Student: The target is Phage tail assembly protein, from Gammaproteobacteria, and its sequence, possibly one domain of the whole, is: MSSIEVELQHPISIDGAQVKILRLRRPKVRDMLGVEQGARSDAEKEIQLFANLCEVTPEQLLDLDMADYAKLQKAYQDFLS
The starting antibody, heavy chain then light chain, each numbered straight through from its first residue, is: VH: EVKLLESGPGLVQPSQTLSLTCTVSGFSVDKYQLSWVRQPPGKGLEWIAAITPFDDKNYNSALKSRLSINRDTSKSQVFLKMNSLQTEDTAIYFCTRFRQKEKDNYWGPGTMVTVSS VL: DIQMTQSPPSLSASLGDKVTITCQASQDIRSNLAWYQQKPGKAPRQLIRYASELALGTPSRFSGSGSGRDFSFSISNVASEDIASYYCLQYGNFRTFGAGTKLEIK

Backbone model:
């Protein structure tokens, strides 16, 4: 499985469009290296990682409802198991 | 190289349906938001529709009842249909790709549509 | 719907001038604003996104500023190749262009 589609209960605006689904691609070690640089908290690293995996900006993810953000966390964990 | 190219009928009559195609190369249409923008002669730009990678379809509220946007990933194409054409729908129609995450933006050269009897 | 009020509708400048164009949004759009240049007979070209970020290939004499509802675009050292129409685009919710500003050189 190369990606997981995450349906949002609360749509967000990405680049002017209302978006109901985010696609989280399968993470690789290079994705982890990309977020380990710089002085970031664990929360900021996770947001940057998910933004990279969803092909959006971290700022665009900050508009997610926390229930929908939890769905991204679940999708990420499903790739690790 | 990323390219977008619009094609359409050129001349159409009032009350007919406009069908426009944006053919792309250098990327997959299911990975980017694509938009249609029009410009009546001598006037400004007007955004009219967009389709997201996940088939979310967004329309200019003033035109929404007459518009339909779709895509065919296997043909690398995005389509716009506009029903019930009127003379004020005469414009150059552009296909464009913009995503804040990347520094480039892309436009086709546009295709002229004239609505006249 | 978010309305964009762009000023001025037209502008006449001498070579080497600094010119400023403004856009005001009817609602807070944070920094979700882009600026486009369109030369006669050509497709628009994005110069600036996210209010102040230069798009790829945009000369540094172009700049943008603002957030929320009030945005400015400036060209320093205006050159003859800057003869064009300029449009702001909000993309905070859907997309709305400003009415445009036509720049002419005296």
């Amino acid at each position: 499985m190369s990606s997981i589609e995450v349906e949002l209960q609360h749509p967000i605006s990405i680049d002017g469009a209302q978006v109901k689904i985010l696609r989280l691609r399968r993470p690789k070690v290079r994705d982890m290296l990309g977020v380990e640089q710089g002085a970031r908290s664990d929360a900021e690293k996770e947001i940057q990682l998910f933004a990279n995996l969803c092909e959006v900006t971290p700022e665009q993810l900050l508009d997610l409802d926390m229930a929908d953000y939890a769905k991204l966390q679940k999708a990420y964990q499903d790739f690790l198991s | 190289e990323v390219k977008l190219l619009e094609s359409g009928p050129g001349l159409v009559q009032p009350s007919q349906t406009l069908s426009l195609t944006c053919t792309v190369s250098g990327f997959s249409v299911d990975k980017y938001q694509l938009s249609w923008v029009r410009q009546p002669p001598g006037k400004g730009l007007e955004w009219i529709a967009a389709i997201t990678p996940f088939d979310d379809k967004n329309y200019n509220s003033a035109l929404k009842s007459r518009l339909s946007i779709n895509r065919d990933t296997s043909k690398s194409q995005v389509f716009l249909k506009m029903n019930s054409l009127q003379t004020e729908d005469t414009a150059i129609y552009f296909c464009t790709r913009f995503r804040q995450k990347e520094k480039d933006n892309y436009w086709g050269p546009g295709t002229m549509v004239t609505v006249s009897s | 719907d978010i309305q964009m009020t762009q000023s001025p509708p037209s502008l006449s400048a001498s070579l080497g001038d600094k010119v400023t164009i403004t856009c005001q949004a009817s609602q807070d759009i944070r920094s979700n604003l882009a600026w486009y240049q369109q030369k006669p007979g050509k497709a628009p070209r994005q110069l600036i996104r996210y209010a102040s970020e230069l798009a790829l290939g945009t000369p540094s004499r172009f700049s943008g500023s603002g957030s929320g509802r009030d945005f400015s675009f400036s060209i320093s050292n205006v050159a003859s190749e800057d003869i064009a129409s300029y449009y702001c685009l909000q993309y905070g919710n859907f997309r709305t262009f400003g009415a445009g500003t036509k720049l002419e050189i005296k």

Tutor: Every structure and every effect on binding discussed here is computed from models; none has been tested at the bench.

Student: Give me a call on heavy-chain Phe54 to Trp with heavy-chain Asp56 to Tyr, both in CDR-H2: keep, cut, or indifferent?

Tutor: Cut; binding is predicted to worsen by a large margin. Phe54 packs against target Ile21 and Arg23, and Trp54 keeps both while adding Val19. Asp56 hydrogen-bonds to the backbone of target Lys20 and packs against that residue. Tyr56 packs on Gln18 and Lys20 but loses the hydrogen bond. Heavy-chain Gln33 also loses its hydrogen bond to the backbone of Ile14. The likely cost is in these lost polar contacts, including an acid beside a lysine, though the two changes can't be separated here. The starting design remains the parent.

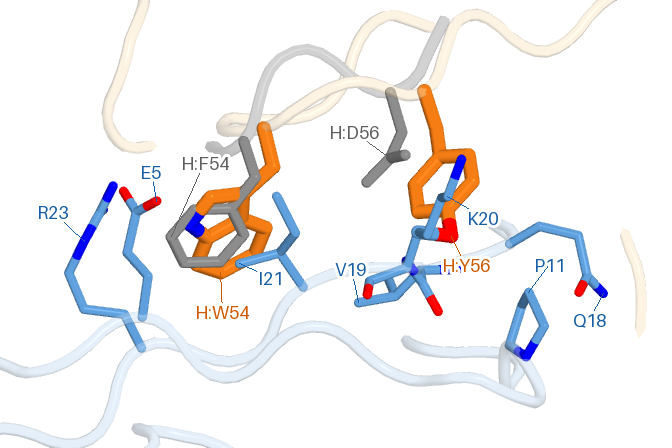
Heavy-chain Phe54 to Trp and Asp56 to Tyr near target Val19, Lys20, Ile21 and Arg23, with old side chains gray, new ones orange and target residues blue. These views use one predicted model apiece and draw its polar contacts as dashes; a bond that most other predictions lack is treated as absent in the text.

Student: How's binding affected by heavy-chain Thr52 to Tyr, also in CDR-H2?

Tutor: Negatively, and the predicted loss is large. Thr52 makes only slight contact with target Ala17, Gln18 and Val19. The model can't place Tyr52 reliably against the target at all. Tyr is much bigger than Thr, so it may simply not fit where the small residue sits. This variant has a single change, so the loss belongs to it. The parent is unchanged.

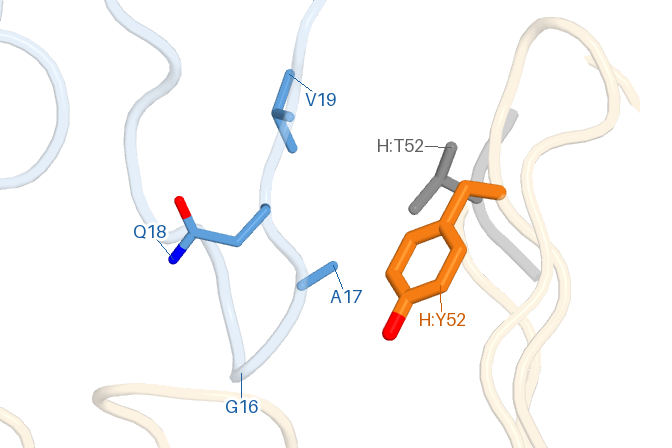
Heavy-chain Thr52 to Tyr beside target Ala17, Gln18 and Val19.

Student: Would you expect light-chain Asn32 to Phe in CDR-L1, together with light-chain Glu53 to Lys in CDR-L2, to loosen this binder's hold on the target?

Tutor: No, the pair is predicted to tighten it. Asn32 has no lasting contact with the target, while Phe32 packs against Glu59 and Gln60 on a target helix. Glu53 also lacks a steady contact, and Lys53 just grazes Glu59. Elsewhere, heavy-chain Gln100 gains a hydrogen bond to Thr57, and light-chain Arg30 gains one to the backbone of Glu59. The new packing by Phe32 probably helps, and a positive charge suits the surroundings of Glu59 better than a negative one, but the gain belongs to the pair. Both changes carry forward into the new parent.

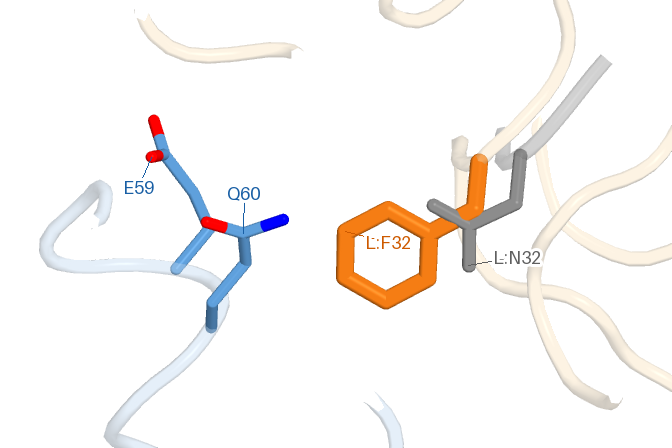
Light-chain Asn32 to Phe beside target Glu59 and Gln60.

Student: Would you expect heavy-chain Leu34 to Val in CDR-H1, with light-chain Gly92 to Lys in CDR-L3, to help this binder engage the target?

Tutor: Yes, it should help, according to the predictions. Residue 34 has no steady target contact as Leu or as Val. At light-chain position 92, the backbone hydrogen bond to target Ser13 is kept, and the Lys side chain adds a salt bridge with Asp63. The backbone of heavy-chain Asp30 also gains a hydrogen bond to Arg23. The new pairing of opposite charges is a plausible source of the gain, although Val34 was never tried alone. Both changes join the parent.

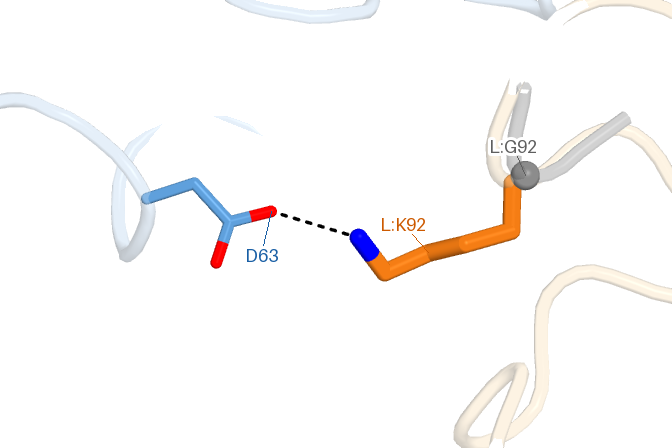
Light-chain Gly92 to Lys beside target Asp63.

Student: Should heavy-chain Arg99 to Tyr in CDR-H3, combined with light-chain Asn93 to Asp in CDR-L3, be avoided?

Tutor: Yes, predicted binding drops. Arg99 forms a salt bridge with target Glu55. Tyr99 packs on Glu55 and hydrogen-bonds to its backbone, but it can't replace the charge pairing. Light-chain Asp93 keeps the hydrogen bond that Asn93 makes to Gln18. Losing the positive charge opposite Glu55 is the likelier problem, though the pair doesn't prove it. The parent keeps Arg99 and Asn93.

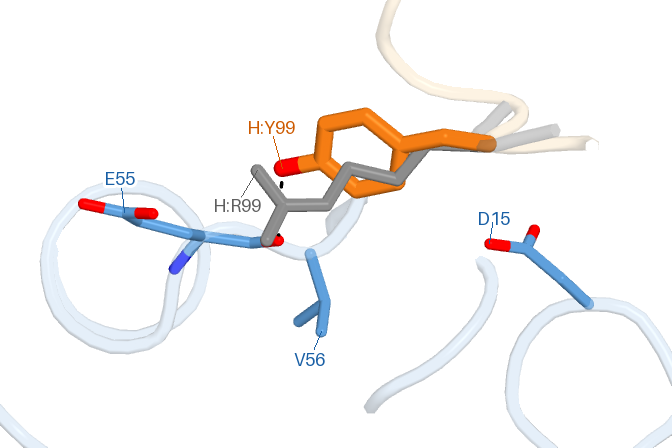
Heavy-chain Arg99 to Tyr near target Asp15, Glu55 and Val56.

Student: Give me a call on heavy-chain Phe54 to Asn with light-chain Phe94 to Asn: keep, cut, or indifferent?

Tutor: Cut; binding is predicted to worsen. In the current parent, heavy-chain Phe54 packs against target Glu5, Ile21 and Arg23. Asn54 packs only on Ile21, though it gains hydrogen bonds to the backbone of Ile21 and to Arg23. In CDR-L3, position 94 keeps its backbone-to-backbone hydrogen bond with Gly16 but no longer packs on Gln18. Light-chain Phe32 also stops packing on Glu59, and Asn93 loses its bond to Gln18. Small polar side chains probably can't make up for the lost packing. Neither change is carried forward.

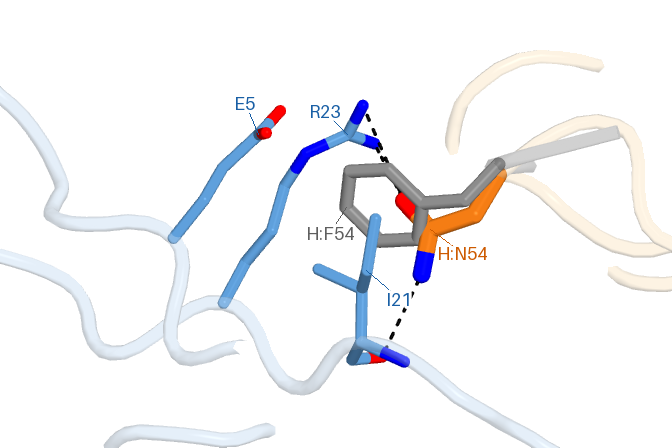
Heavy-chain Phe54 to Asn near target Glu5, Ile21 and Arg23.

Student: How's binding affected by heavy-chain Phe98 to His in CDR-H3 with light-chain Phe94 to Gln?

Tutor: Negatively, with a large predicted loss. Heavy-chain position 98 touches target Asp15 only lightly, before and after. Light-chain Gln94 keeps the backbone pairing with Gly16 but gives up the packing of Phe94 on Gln18. That one missing contact hardly accounts for so large a drop, and the contacts don't show what else goes wrong. The parent stands.

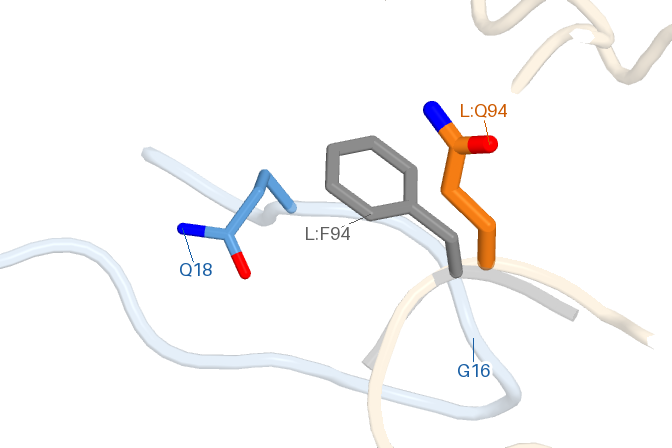
Light-chain Phe94 to Gln near target Gly16 and Gln18.

Student: Would you expect heavy-chain Gln33 to Asn in CDR-H1, with light-chain Phe32 to Thr, to loosen this binder's hold on the target?

Tutor: Yes, it is predicted to loosen. Gln33 hydrogen-bonds to the backbone of target Ile14; Asn33 loses that bond and makes only slight contact with Ile14 and Ala17. Light-chain Thr32 loses all the packing that Phe32 has on Glu59 and Gln60. Nearby, Arg30 drops its hydrogen bond to the backbone of Glu59, and Lys92 its salt bridge with Asp63. Both new side chains are smaller, which probably leaves them short of their old partners. The parent keeps Gln33 and Phe32.

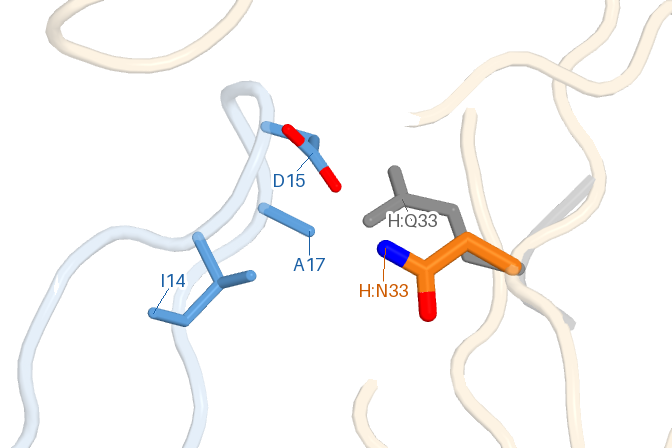
Heavy-chain Gln33 to Asn near target Ile14, Asp15 and Ala17.

Student: Would you expect heavy-chain Phe54 to Val, with heavy-chain Lys101 to Phe in CDR-H3, to help this binder engage the target?

Tutor: No, it should hinder engagement, and the predicted loss is large. Val54 packs only on target Ile21, giving up Glu5 and Arg23. Lys101 hydrogen-bonds to Asn52 and to the backbone of Val56, and packs on Glu55, Val56 and Thr57. Phe101 packs on Asn52, Glu55 and Val56 but has neither hydrogen bond. Light-chain Lys92 also loses its salt bridge with Asp63, while Arg30 swaps its bond to the backbone of Glu59 for a salt bridge with that residue. Less packing at 54 and lost polar contacts at 101 may both contribute. The parent is unchanged.

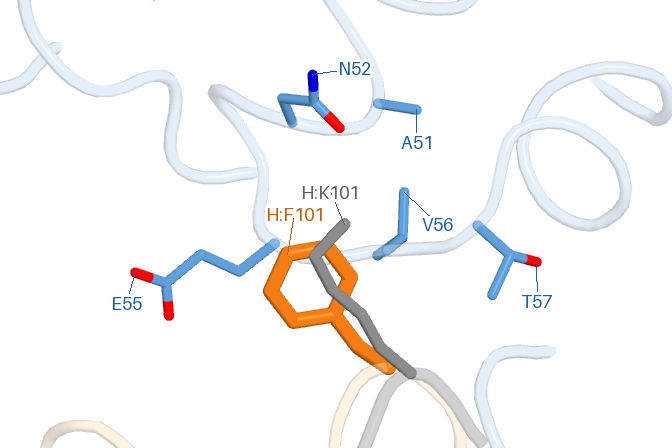
Heavy-chain Lys101 to Phe near target Asn52, Glu55, Val56 and Thr57.

Student: Should light-chain Phe94 to Tyr be avoided?

Tutor: Not necessarily; it's predicted to be neutral. Tyr94 keeps both the backbone pairing with target Gly16 and the packing on Gln18. The two side chains are similar aromatic rings, which probably explains the flat result. With no gain to bank, the parent keeps Phe94.

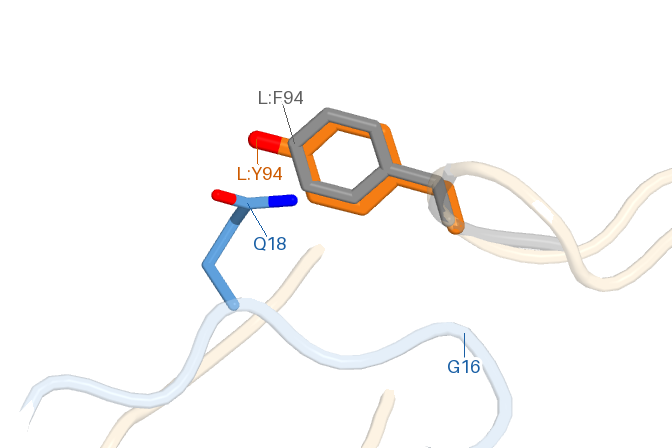
Light-chain Phe94 to Tyr near target Gly16 and Gln18.

Student: Give me a call on light-chain Arg30 to Lys in CDR-L1 with light-chain Arg95 to His in CDR-L3: keep, cut, or indifferent?

Tutor: Cut; binding is predicted to worsen. Lys30 keeps the salt bridge with target Asp63 but loses Arg30's hydrogen bond to the backbone of Glu59. His95 keeps the hydrogen bond to the backbone of Asp15 and adds packing on Gly16. Heavy-chain Gln33 shifts its hydrogen bond from the backbone of Ile14 to that of Asp15. The lost bond at position 30 may matter, but the pair leaves the cause open. Both arginines stay in the parent.

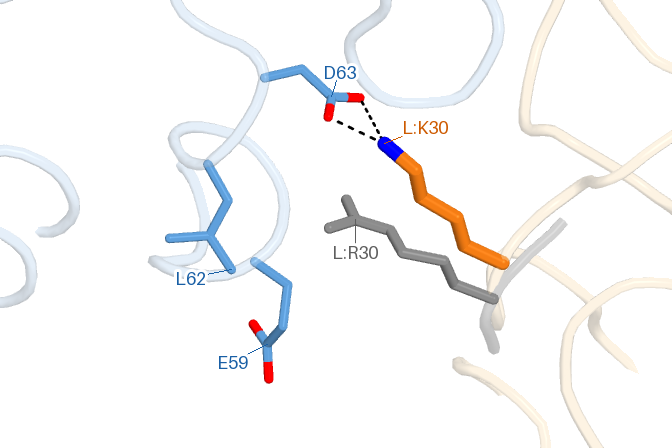
Light-chain Arg30 to Lys near target Glu59, Leu62 and Asp63.

Student: How's binding affected by heavy-chain Asp56 to Ile with light-chain Lys92 to Gly?

Tutor: Negatively, by a large predicted margin. In the parent, Asp56 lightly touches target Gln18, Val19 and Lys20, while Lys92 has its backbone hydrogen bond to Ser13 and its salt bridge with Asp63. Neither replacement settles into a dependable position in the model. Each change removes a charge that sits near an opposite one on the target, a likely part of the loss, but the shares can't be divided. The parent keeps both charged residues.

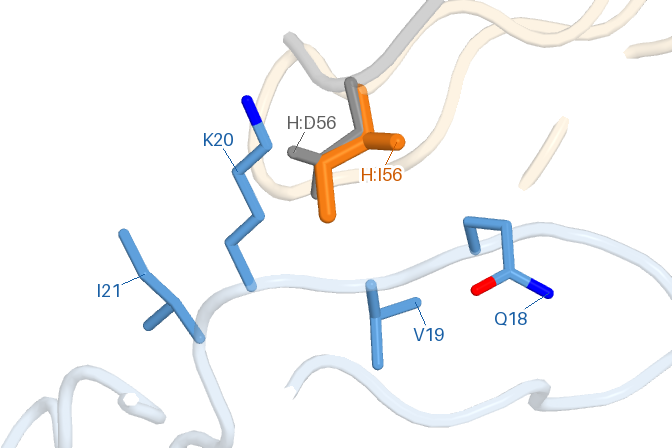
Heavy-chain Asp56 to Ile, laid onto the earlier design's pose, near target Gln18, Val19, Lys20 and Ile21.

Student: Would you expect heavy-chain Thr52 to Val, with light-chain Tyr50 to Leu in CDR-L2, to loosen this binder's hold on the target?

Tutor: Yes, it is predicted to loosen a great deal. Val52 still grazes target Ala17 and Gln18 but no longer reaches Val19, and Leu50 still packs on Glu59 as Tyr50 does. Heavy-chain Gln33 and Asp56 gain hydrogen bonds to the backbones of Asp15 and Lys20, while Asp30 loses its backbone bond to Arg23. These modest shifts don't explain such a large loss. Val is close to Thr in size, so bulk is an unlikely cause here. The parent stays put.

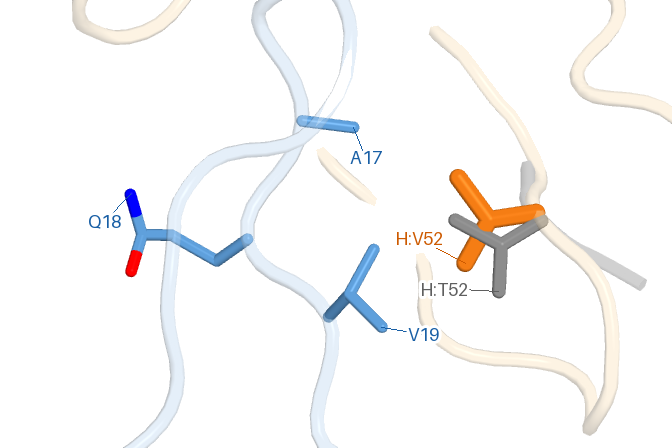
Heavy-chain Thr52 to Val near target Ala17, Gln18 and Val19.

Student: Would you expect heavy-chain Asp56 to Glu to help this binder engage the target?

Tutor: Yes, it should help, by the predictions. Asp56 only skims target Gln18, Val19 and Lys20. Glu56 packs on Val19 and Lys20 and hydrogen-bonds to the backbones of Lys20 and Ile21. It keeps the negative charge on a longer side chain, which probably lets it engage this strand more fully. As the only change, it earns the gain by itself, and Glu56 enters the parent.

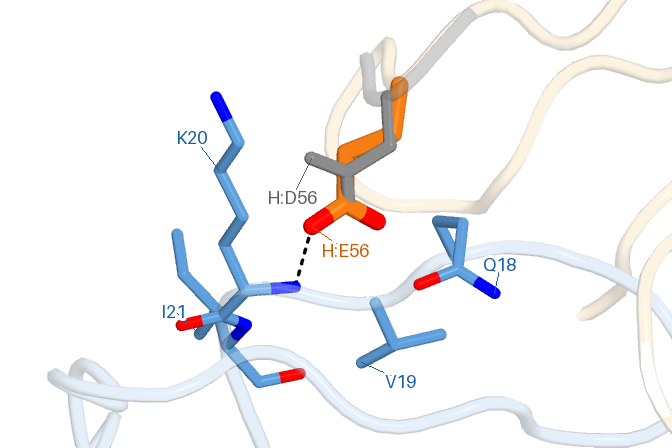
Heavy-chain Asp56 to Glu near target Gln18, Val19, Lys20 and Ile21.

Student: Should heavy-chain Arg99 to Gln, with light-chain Phe32 to Arg, be avoided?

Tutor: Yes, predicted binding drops sharply. Gln99 loses the salt bridge with target Glu55 and only brushes Asp15 and Glu55. Light-chain Arg32 trades Phe32's packing on Glu59 and Gln60 for salt bridges with Glu59 and Asp63. Around them, heavy-chain Gln100 loses its contacts with Thr57, and Lys101 its hydrogen bond to Asn52. The missing charge at 99 is a likely contributor, and the new salt bridges at 32 evidently don't rescue the pair. The parent keeps Arg99 and Phe32.

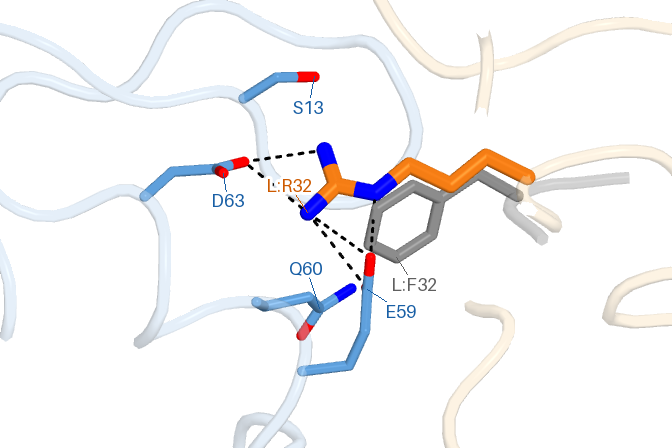
Light-chain Phe32 to Arg near target Ser13, Glu59, Gln60 and Asp63.

Student: Give me a call on heavy-chain Phe54 to Leu with light-chain Lys92 to His: keep, cut, or indifferent?

Tutor: Indifferent; binding is predicted to stay flat. Leu54 packs on the same target residues as Phe54: Glu5, Ile21 and Arg23. His92 keeps the backbone hydrogen bond to Ser13 but loses the salt bridge with Asp63. Leu is probably large and greasy enough to stand in for Phe, though a small gain and a small loss could also be cancelling. The parent is unchanged.

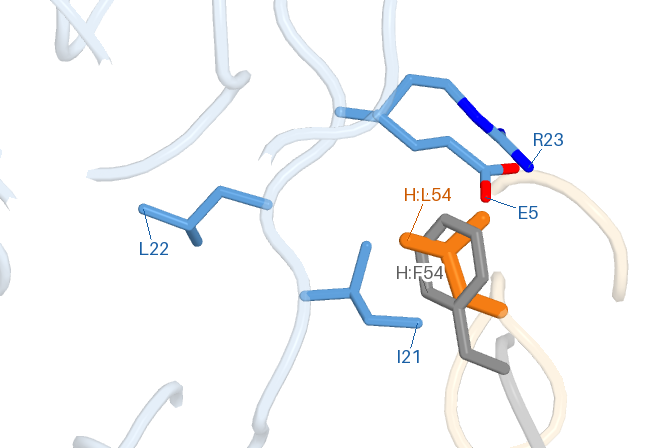
Heavy-chain Phe54 to Leu near target Glu5, Ile21, Leu22 and Arg23.

Student: How's binding affected by heavy-chain Asp30 to Ser in CDR-H1 with light-chain Arg95 to His?

Tutor: Negatively, in the predictions. The backbone of Asp30 hydrogen-bonds to target Arg23; Ser30 loses that bond and only grazes Arg23. As before, His95 keeps its bond to the backbone of Asp15 and packs on Gly16, while heavy-chain Gln33 moves its bond from the backbone of Ile14 to that of Asp15. Losing an acid near Arg23 may hurt, but His95 could share the blame. Neither change is kept.

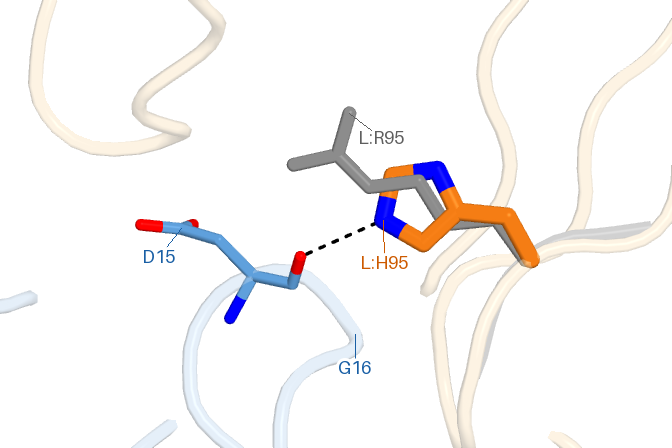
Light-chain Arg95 to His near target Asp15 and Gly16.

Student: So which design stands as the overall best?

Tutor: The parent carrying heavy-chain Leu34 to Val and Asp56 to Glu, plus light-chain Asn32 to Phe, Glu53 to Lys and Gly92 to Lys. It is predicted to bind far better than the start. Its heavy and light chains are: VH: EVKLLESGPGLVQPSQTLSLTCTVSGFSVDKYQVSWVRQPPGKGLEWIAAITPFDEKNYNSALKSRLSINRDTSKSQVFLKMNSLQTEDTAIYFCTRFRQKEKDNYWGPGTMVTVSS VL: DIQMTQSPPSLSASLGDKVTITCQASQDIRSFLAWYQQKPGKAPRQLIRYASKLALGTPSRFSGSGSGRDFSFSISNVASEDIASYYCLQYKNFRTFGAGTKLEIK

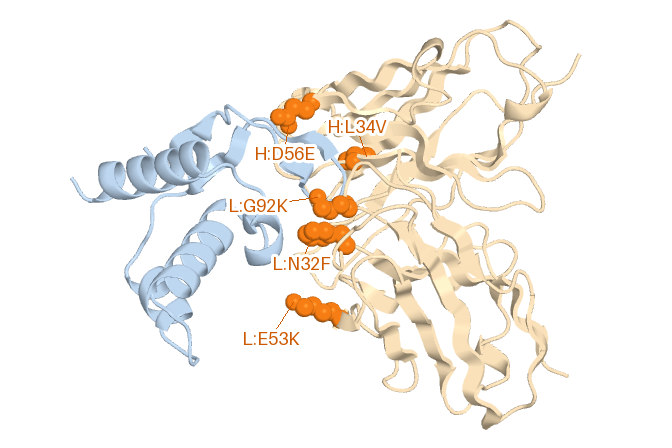
The whole final complex, with the target pale blue, the binder pale orange and the side chains that differ from the start shown as orange spheres.

Student: What does this target want from a binder?

Tutor: The predictions favor matching its charges and covering its greasy strand. Heavy-chain position 56 wants an acid long enough to work along target Lys20 and Ile21: Glu beats Asp, and the variants with Tyr or Ile there fare far worse. Position 54 wants a sizeable hydrophobic side chain over Ile21 and Arg23. Phe serves well and Leu looks tolerable, while Asn and Val appear only in losing pairs.

In CDR-H3, keep Arg99 facing Glu55, since both pairs that remove it lose. Lys101 and Gln33 also look worth keeping for their hydrogen bonds, each on the evidence of one pair. Leave Thr52 alone: Tyr is harmful by itself, and Val sits in a pair that loses heavily.

On the light chain, an aromatic at 32 suits Glu59 and Gln60, and one at 94 suits Gln18, where Phe and Tyr look equivalent. Positive charge at 30 and 92 suits the acidic patch around Glu59 and Asp63, though His92 came through in a neutral pair. Keep Arg95 too, with some doubt, because His95 was only tried alongside other changes.

Above all, avoid stripping out charges that face opposite ones, shrinking the side chains that pack, or assuming that a new contact will pay for a lost one.